Client: What chemical problem does this site on alkylmercury lyase from Mycobacteriaceae pose for a nanobody?

The target sequence is MADQFANAPESPATAAQQLPPTIRELHRAVLRRFLDHGRCHRDDLRKTANALGVELDDALYRLESDDLVHTAADGHIEVAYPFSGRPTTHIVHLTGHPPVAAMCAIDALGIPLMSGSDGVIYSADPVSQTRIQIQRHGSDWIWQPASAVVVISRTDCCGTLANTACESITFHTTAQDAQAHLDSHPELRGVILGQADAIAVAASVFGSLLAADQTTSPD

The starting nanobody is QVQLQESGGGLVQPGGSLRLSCSASGSNFSLYSMGWYRQALGKQRELVANINVGGGTDYIDSVKGRFTISRDNAKNMVYLQMNSLKPEDTAVYFCNALRINPRNIFDFEEYWGQGTQVTVSS

Predicted structure:
């Protein structure tokens, strides 16, 4: 992969596929902590790490190196894509689960897809502050407003391509509002995704992270 | 590289119909999400309709029930059937092709056609 155009980390699905199997199991344990409790502390992982035979510090270091999990100095997990351990504008409430924060718009769409669960996403257009709500029921998605779209953007200022954080992946109330946002920020290079495209991207990035073969074998 | 060429624009009476076509060359057409945008004089370009790789479609509210997007991957064509045209539909219509790299979603490709004029007037 040519590094000169890859200023952002690889997608979580791609990065996770490259993990050693025991580290990948620990990664899934982090994601399940967020689903079940809305948060995760490194101490919550100690029993799992012991059962897997991995050194917890080494496993977390590897996960941070691959940009999958980031631990704060106090031991709380502050990033575990698609989840945020810190407040964000994107809140996902899955049926039967506590509310969780998502890192960005695609992450928010990814959480119900990754978990296979129905739920509601609460977010907003970052320019107008207009609320955006997305409901999932099976294969059906209802976006409010129905005109809402997603922008994926990255900085292209002054010949420098910098990593774009998840705050550059945003919901907008209309494609016109999305285009106006991009036009008013000439430093950005971005694309507007319709709803079906945004869901497909979210599925490709996050859908396999908790794949059924990892929830397996009763003993 | 993908090159896109629109056709089928023109002058039509209110209530009339037009069918826009977009031919694509130079790439694996079936891997692209295809869309139609329009730009009226003095306005920003807006999405009109989109059809993704899997055939899922999106429309803006003002054209739902009147416009239909479709694609023919064997012929590298995307179409916009526009029925019940209104003066507000007057614009230059652009074909758009978009591919998102699932390994790095900030690695995206986007291509535009030159546009075709649609004028709805008595």
């Amino acid at each position: 992969m040519a590094d000169q155009f890859a200023n952002a980390p690889e997608s979580p699905a791609t990065a996770a596929q490259q993990l050693p199997p025991t580290i990948r199991e620990l990664h899934r344990a982090v994601l399940r902590r967020f689903l079940d409790h809305g948060r995760c502390h490194r101490d919550d992982l100690r029993k799992t790490a012991n059962a897997l035979g991995v050194e917890l510090d080494d496993a977390l270091y590897r996960l941070e190196s691959d940009d999958l999990v980031h631990t704060a100095a106090d031991g709380h997990i502050e990033v575990a894509y698609p989840f945020s351990g810190r407040p964000t504008t994107h809140i996902v409430h899955l049926t039967g689960h506590p509310p969780v924060a998502a890192m960005c718009a695609i992450d928010a769409l990814g959480i119900p897809l990754m978990s296979g669960s129905d739920g509601v996403i609460y977010s907003a257009d970052p320019v107008s502050q207009t609320r955006i709500q997305i409901q999932r029921h099976g294969s059906d998605w209802i976006w409010q407003p129905a005109s809402a779209v997603v922008v994926i953007s990255r900085t292209d200022c002054c010949g420098t391509l910098a990593n774009t954080a998840c705050e550059s992946i945003t919901f907008h109330t209309t494609a016109q509002d999305a285009q106006a946002h991009l036009d008013s920020h000439p430093e950005l290079r971005g694309v507007i995704l319709g709803q079906a495209d945004a869901i497909a991207v979210a599925a490709s990035v996050f859908g396999s992270l908790l794949a059924a073969d990892q929830t397996t074998s009763p003993d | 590289q993908v090159q896109l060429q629109e056709s089928g624009g023109g002058l039509v009476q209110p209530g009339g119909s037009l069918r826009l076509s977009c031919s694509a060359s130079g790439s694996n057409f079936s891997l692209y999400s295809m869309g139609w945008y329009r730009q009226a004089l003095g306005k920003q370009r807006e999405l009109v309709a989109n059809i993704n790789v899997g055939g899922g479609t999106d429309y803006i509210d003002s054209v739902k029930g009147r416009f239909t997007i479709s694609r023919d991957n064997a012929k590298n064509m995307v179409y916009l059937q526009m029925n019940s045209l209104k003066p507000e539909d007057t614009a230059v219509y652009f074909c758009n092709a978009l591919r998102i790299n699932p390994r790095n979603i900030f690695d995206f490709e986007e291509y535009w056609g030159q546009g075709t004029q649609v004028t709805v007037s008595s």

Consultant: Its strands and helices mix greasy side chains with charged ones, so a binder must cover nonpolar surface without stranding polar groups away from water. The nanobody's CDR3 lies against the strand residues Ile152 and Val191, while CDR1 and CDR2 meet the helix around Asp197. Numbering runs sequentially along each chain, without an antibody scheme. Every structure and every effect on binding here is a computer prediction, not a measurement.

Client: How does I105W in CDR3 fare?

Consultant: It is predicted to be strongly deleterious. The binder's Ile105 rests against the target's Ile152, but with tryptophan there is no reliable placement of the nanobody. Both side chains are hydrophobic, so the broad indole may simply fit poorly.

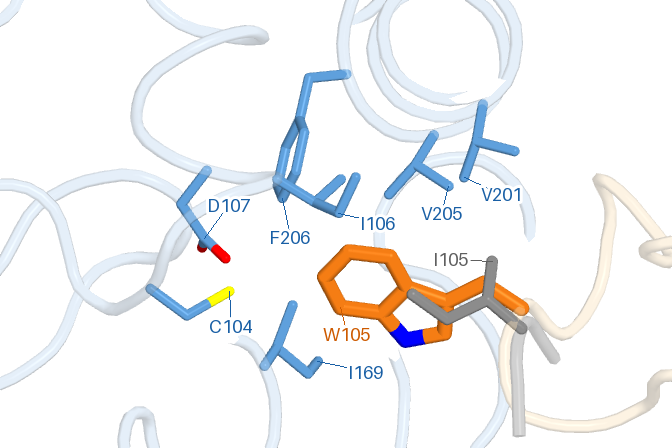
I105W near the target's Ile106, Ile169 and Val201, with the old side chain gray, the new one orange and target residues blue. Each close-up shows one of several predicted models, with close polar atoms joined by dashes; the discussion ignores those that don't recur across predictions.

Client: What about N104G+F108L, both in CDR3?

Consultant: That design ranks far worse, and its pose is uncertain. In the baseline, Phe108 covers the target's Ile152 and Arg189 through Val191, while Asn104 just grazes Ala8 and Pro9. Leucine offers less flat surface and glycine could loosen the loop; either might be responsible.

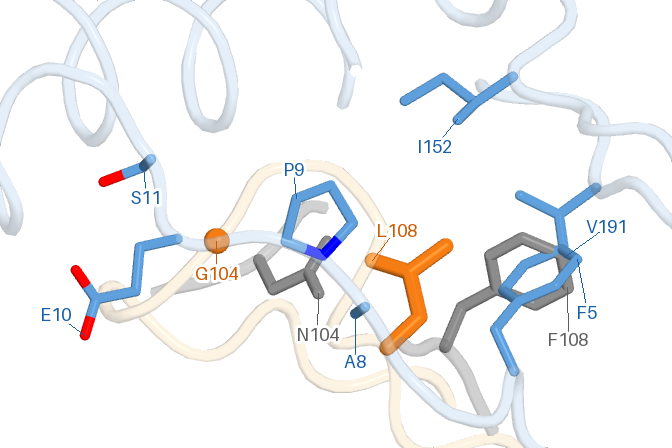
N104G+F108L with the target's Ala8, Pro9, Ile152 and Val191.

Client: And N52L+I105N?

Consultant: It is a much poorer predicted binder, again without a dependable pose. Asn52 in CDR2 only brushes the target's Ala196 and Asp197, whereas I105N puts a polar amide where isoleucine meets Ile152. Position 105 may need both moderate size and nonpolar character, although N52L could contribute.

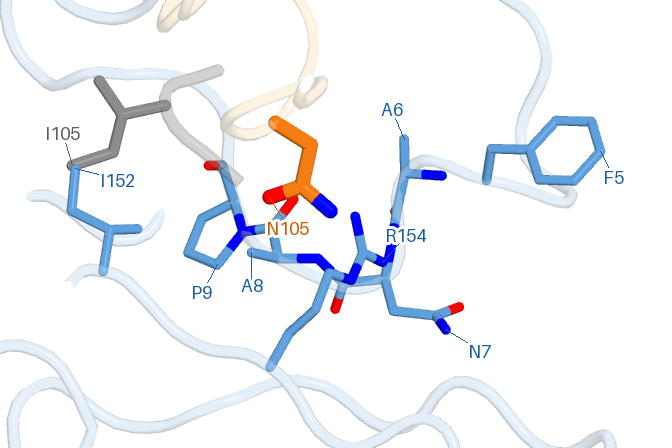
I105N laid onto the earlier design's pose, near the target's Pro9, Ile152 and Arg154.

Client: What does E110Q in CDR3 do?

Consultant: It is predicted to be beneficial and becomes the baseline. Glutamate and glutamine both lean on the target's Val191, so the contacts alone do not explain the gain. Plausibly, a neutral amide is easier to shield from water beside valine than a charged carboxylate.

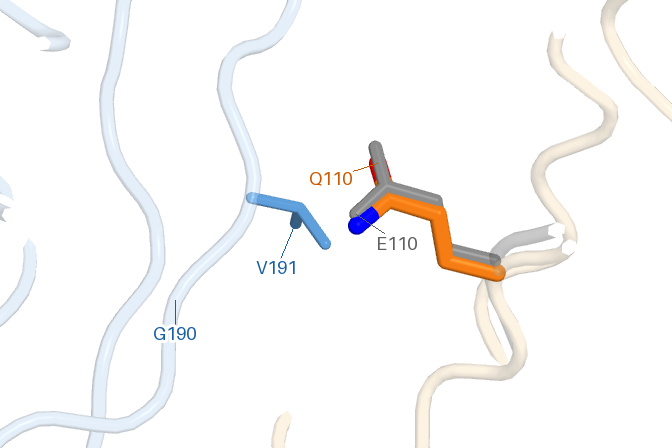
E110Q beside the target's Gly190 and Val191.

Client: How does N28G+E109R compare?

Consultant: The pair is predicted to be neutral, so the baseline stands. Position 28 in CDR1 has no lasting contact before or after. In CDR3, Glu109 has none either, and arginine just reaches the target's Met1. Their distance from the main interface probably explains the tolerance.

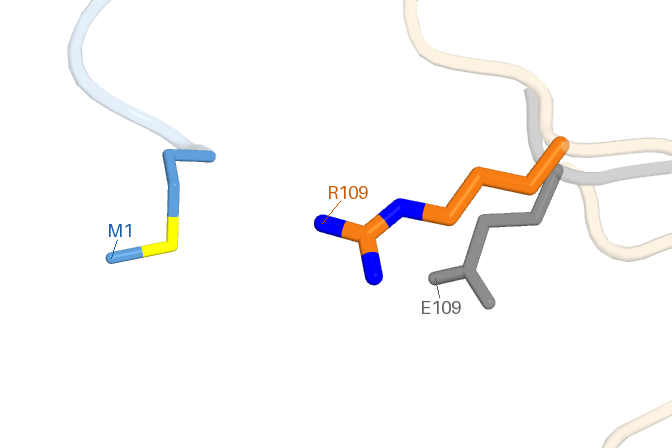
E109R with the target's Met1.

Client: What happens with P102L+N104V in CDR3?

Consultant: The design ranks far worse. Leu102 keeps proline's backbone hydrogen bond to the target's Ser11 and adds contact with Ser204. Val104 sits against Ala8 but cannot make asparagine's hydrogen bond to the Pro9 backbone. The binder's Ile105 and Phe108 both leave Ile152, and Phe106 loses its backbone bond to Arg154, suggesting that the loop shifts.

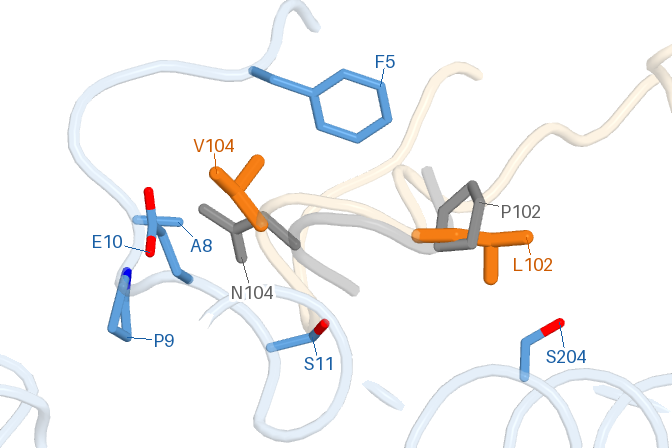
P102L+N104V with the target's Ala8, Pro9, Ser11 and Ser204.

Client: And S33L+F108W?

Consultant: Together they are predicted to be strongly deleterious. In CDR1, Ser33 hydrogen-bonds to the target's Asp197; leucine instead presses a hydrocarbon against that acidic residue. Trp108 retains most of phenylalanine's contacts but misses Ile152. The binder also loses the bonds from Asn50 to Asp197 and from Pro102 to Ser11. This design cannot separate the two swaps.

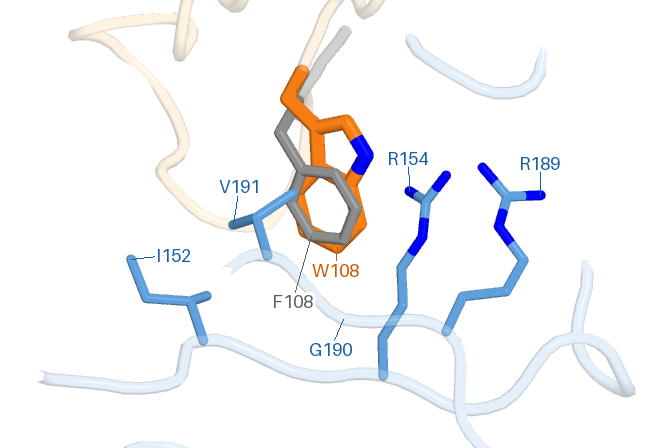
F108W with the target's Ile152, Arg154 and Arg189 through Val191.

Client: What about R103K in CDR3?

Consultant: It ranks about the same and is not carried forward. Arginine and lysine make the same backbone-to-backbone hydrogen bond with the target's Ser11. That bond needs no particular side chain, and the swap preserves the positive charge.

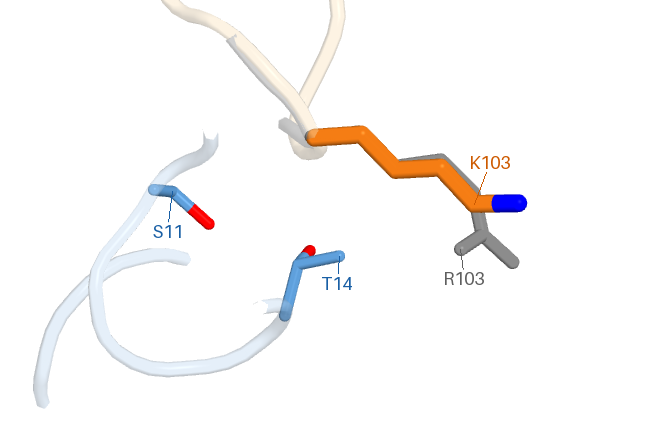
R103K near the target's Ser11 and Thr14.

Client: How does D58G+D107E fare?

Consultant: It is a far poorer predicted binder. Asp58 in CDR2 lies against the target's Gly194 and Gln195 and hydrogen-bonds to the backbone of Gln195 and Ala196; glycine merely skims Ala196. In CDR3, Glu107 loses aspartate's contact with Phe5, and framework Leu47 also leaves the target's Ala175. Aspartate suits the exposed backbone NH groups at a helix's start, so D58G is a plausible, unproven cause.

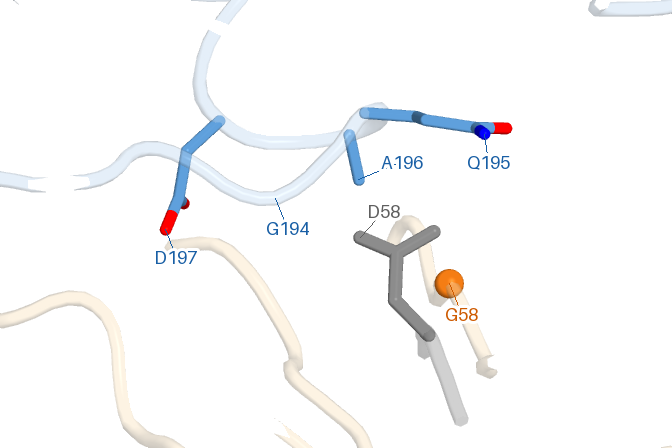
D58G beside the target's Gly194 through Asp197.

Client: What comes of N50G+I100P?

Consultant: That design ranks far worse. In CDR2, glycine removes Asn50's hydrogen bond to the target's Asp197. In CDR3, Ile100 spans Leu193 and Val201, while proline reaches only Val201. The binder's Phe106 also loses its backbone bond to Arg154. Proline may distort the loop, but the blame cannot be divided here.

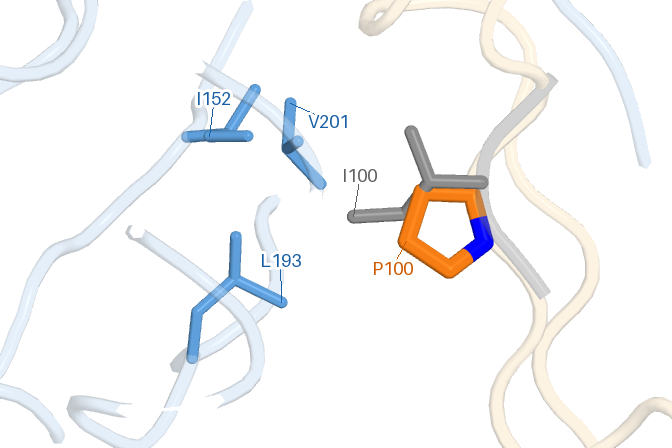
I100P with the target's Ile152, Leu193 and Val201.

Client: And F106D in CDR3?

Consultant: It is predicted to be highly deleterious. Phe106 nestles among the target's Ile152, Ser153, Arg154, Leu161, Ala165 and Ile169, with a backbone hydrogen bond to Arg154. Aspartate makes only glancing contacts and loses that bond, while the binder's Pro102 loses its bond to Ser11. Despite the nearby arginine, this largely nonpolar patch seems to need a broad hydrophobic side chain.

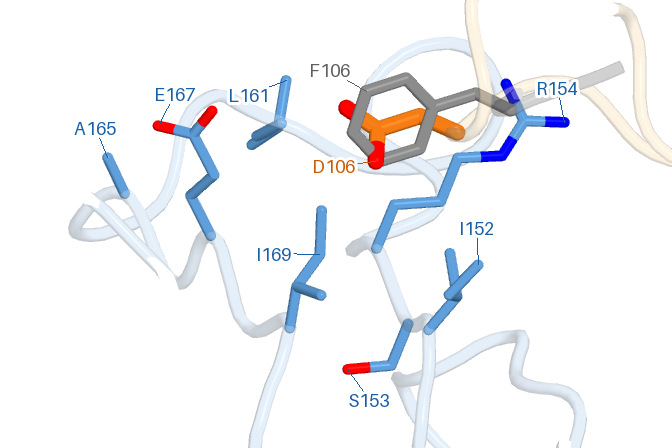
F106D among the target's Ile152, Arg154, Leu161, Ala165 and Ile169.

Client: What about R103K+F106I?

Consultant: It ranks worse. Lys103 keeps its backbone bond to the target's Ser11. Ile106 keeps the one to Arg154, but of phenylalanine's packing partners only Leu161 remains. Pro102 loses its Ser11 bond, and a new salt bridge from the binder's Arg99 to the target's Asp3 does not make up the difference. Since R103K alone is neutral, F106I is the likely cause: hydrophobicity without the ring's reach appears insufficient.

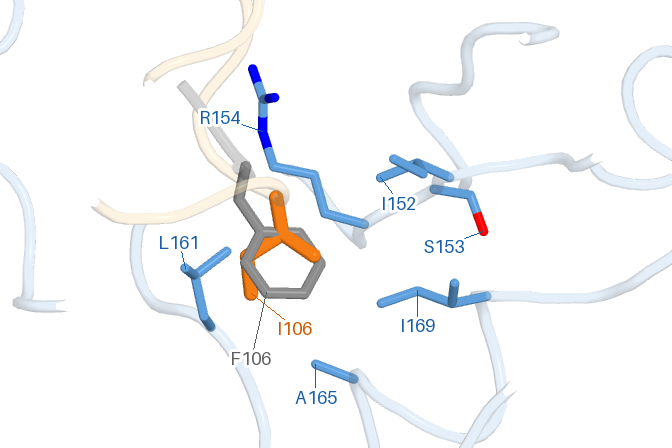
F106I with the target's Ile152, Arg154, Leu161 and Ile169.

Client: How does P102L do alone?

Consultant: It is predicted to be neutral, leaving the baseline in place. Leucine preserves the backbone bond to the target's Ser11 and adds contacts with Val201 and Ser204, without evident benefit. The large drop with P102L+N104V therefore points to N104V, or to the combination.

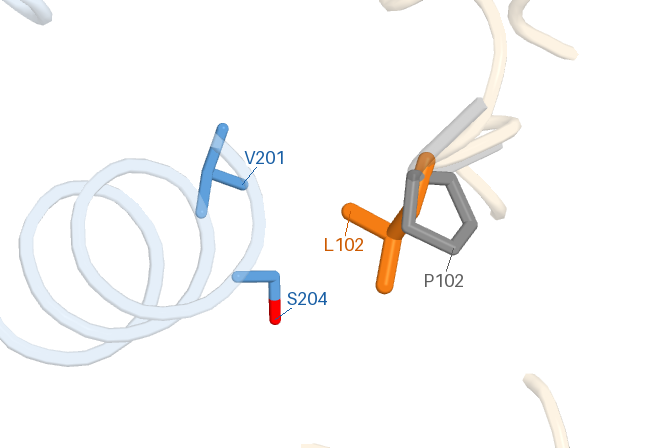
P102L near the target's Val201 and Ser204.

Client: And F108W alone?

Consultant: It ranks about level with the baseline and is not kept. Tryptophan covers the same target residues as phenylalanine, including Ile152, and adds Ser153, while the binder's Gln110 leaves Val191. Either aromatic ring seems to suit this surface, which implicates S33L, alone or in combination, in the drop with S33L+F108W.

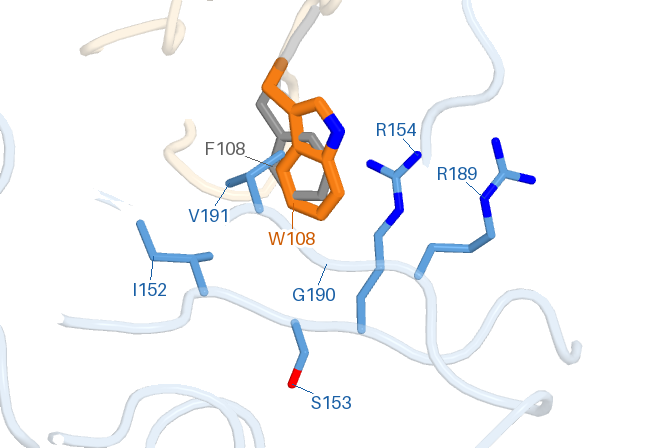
F108W against the target's Ile152 through Arg154 and Arg189 through Val191.

Client: What does N50L+G56T in CDR2 do?

Consultant: It is a better predicted binder and becomes the baseline. Leu50 gives up the hydrogen bond to the target's Asp197 and only grazes Gly194. Thr56 settles against Ala196, which glycine hardly reaches. The binder's Asp58 loses its Gly194 contact and its bond to the Gln195 backbone. Threonine's added packing may outweigh these losses, though neither swap is isolated. Asn50's bond appears dispensable here, so its loss alone is a weak explanation for the N50G+I100P result.

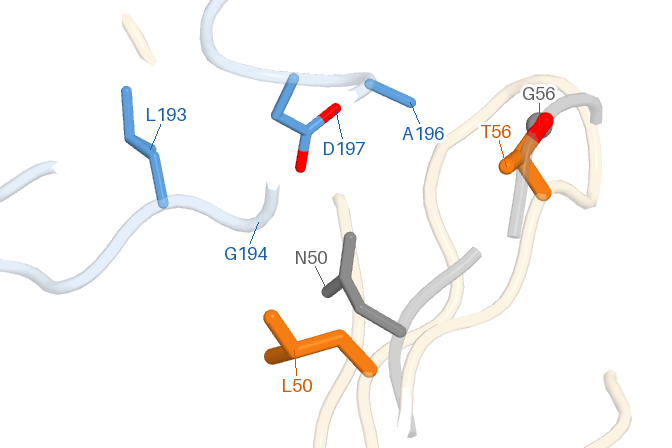
N50L+G56T with the target's Leu193, Gly194, Ala196 and Asp197.

Client: Which design is best overall?

Consultant: The one carrying N50L+G56T+E110Q, which ranks far better than the start and has a confidently predicted interface.

Its sequence is QVQLQESGGGLVQPGGSLRLSCSASGSNFSLYSMGWYRQALGKQRELVALINVGGTTDYIDSVKGRFTISRDNAKNMVYLQMNSLKPEDTAVYFCNALRINPRNIFDFEQYWGQGTQVTVSS

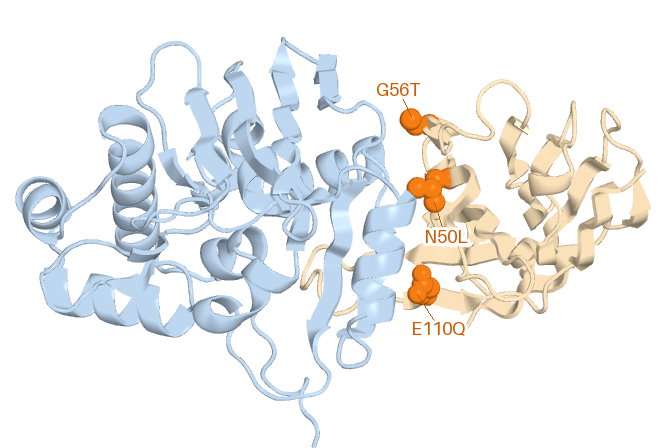
The whole final complex, with the target pale blue, the binder pale orange and the side chains that differ from the start as orange spheres.

Client: So what does this target want from a binder?

Consultant: The predictions favor a hydrophobic CDR3 laid over the target's strands. The clearest preference is for phenylalanine at binder position 106, against Ile152, Arg154 and Ile169. Position 108 takes phenylalanine or tryptophan, and isoleucine is the supported choice at 105. Leu98 and Ile100 extend the cover over the target's Val191, Leu193 and Val201, while neutral glutamine is preferred to glutamate at 110. Binder positions 102 and 103 hold Ser11 through their backbone and tolerate the single swaps tried.

At the target's helix, the predictions favor Leu50 with Thr56 and, on evidence from paired swaps only, keeping Ser33 for Asp197 and retaining Asp58. They argue against aspartate or isoleucine at 106 and tryptophan at 105. Less certainly, they also disfavor asparagine at 105, proline at 100, leucine at 108 and replacing Asn104.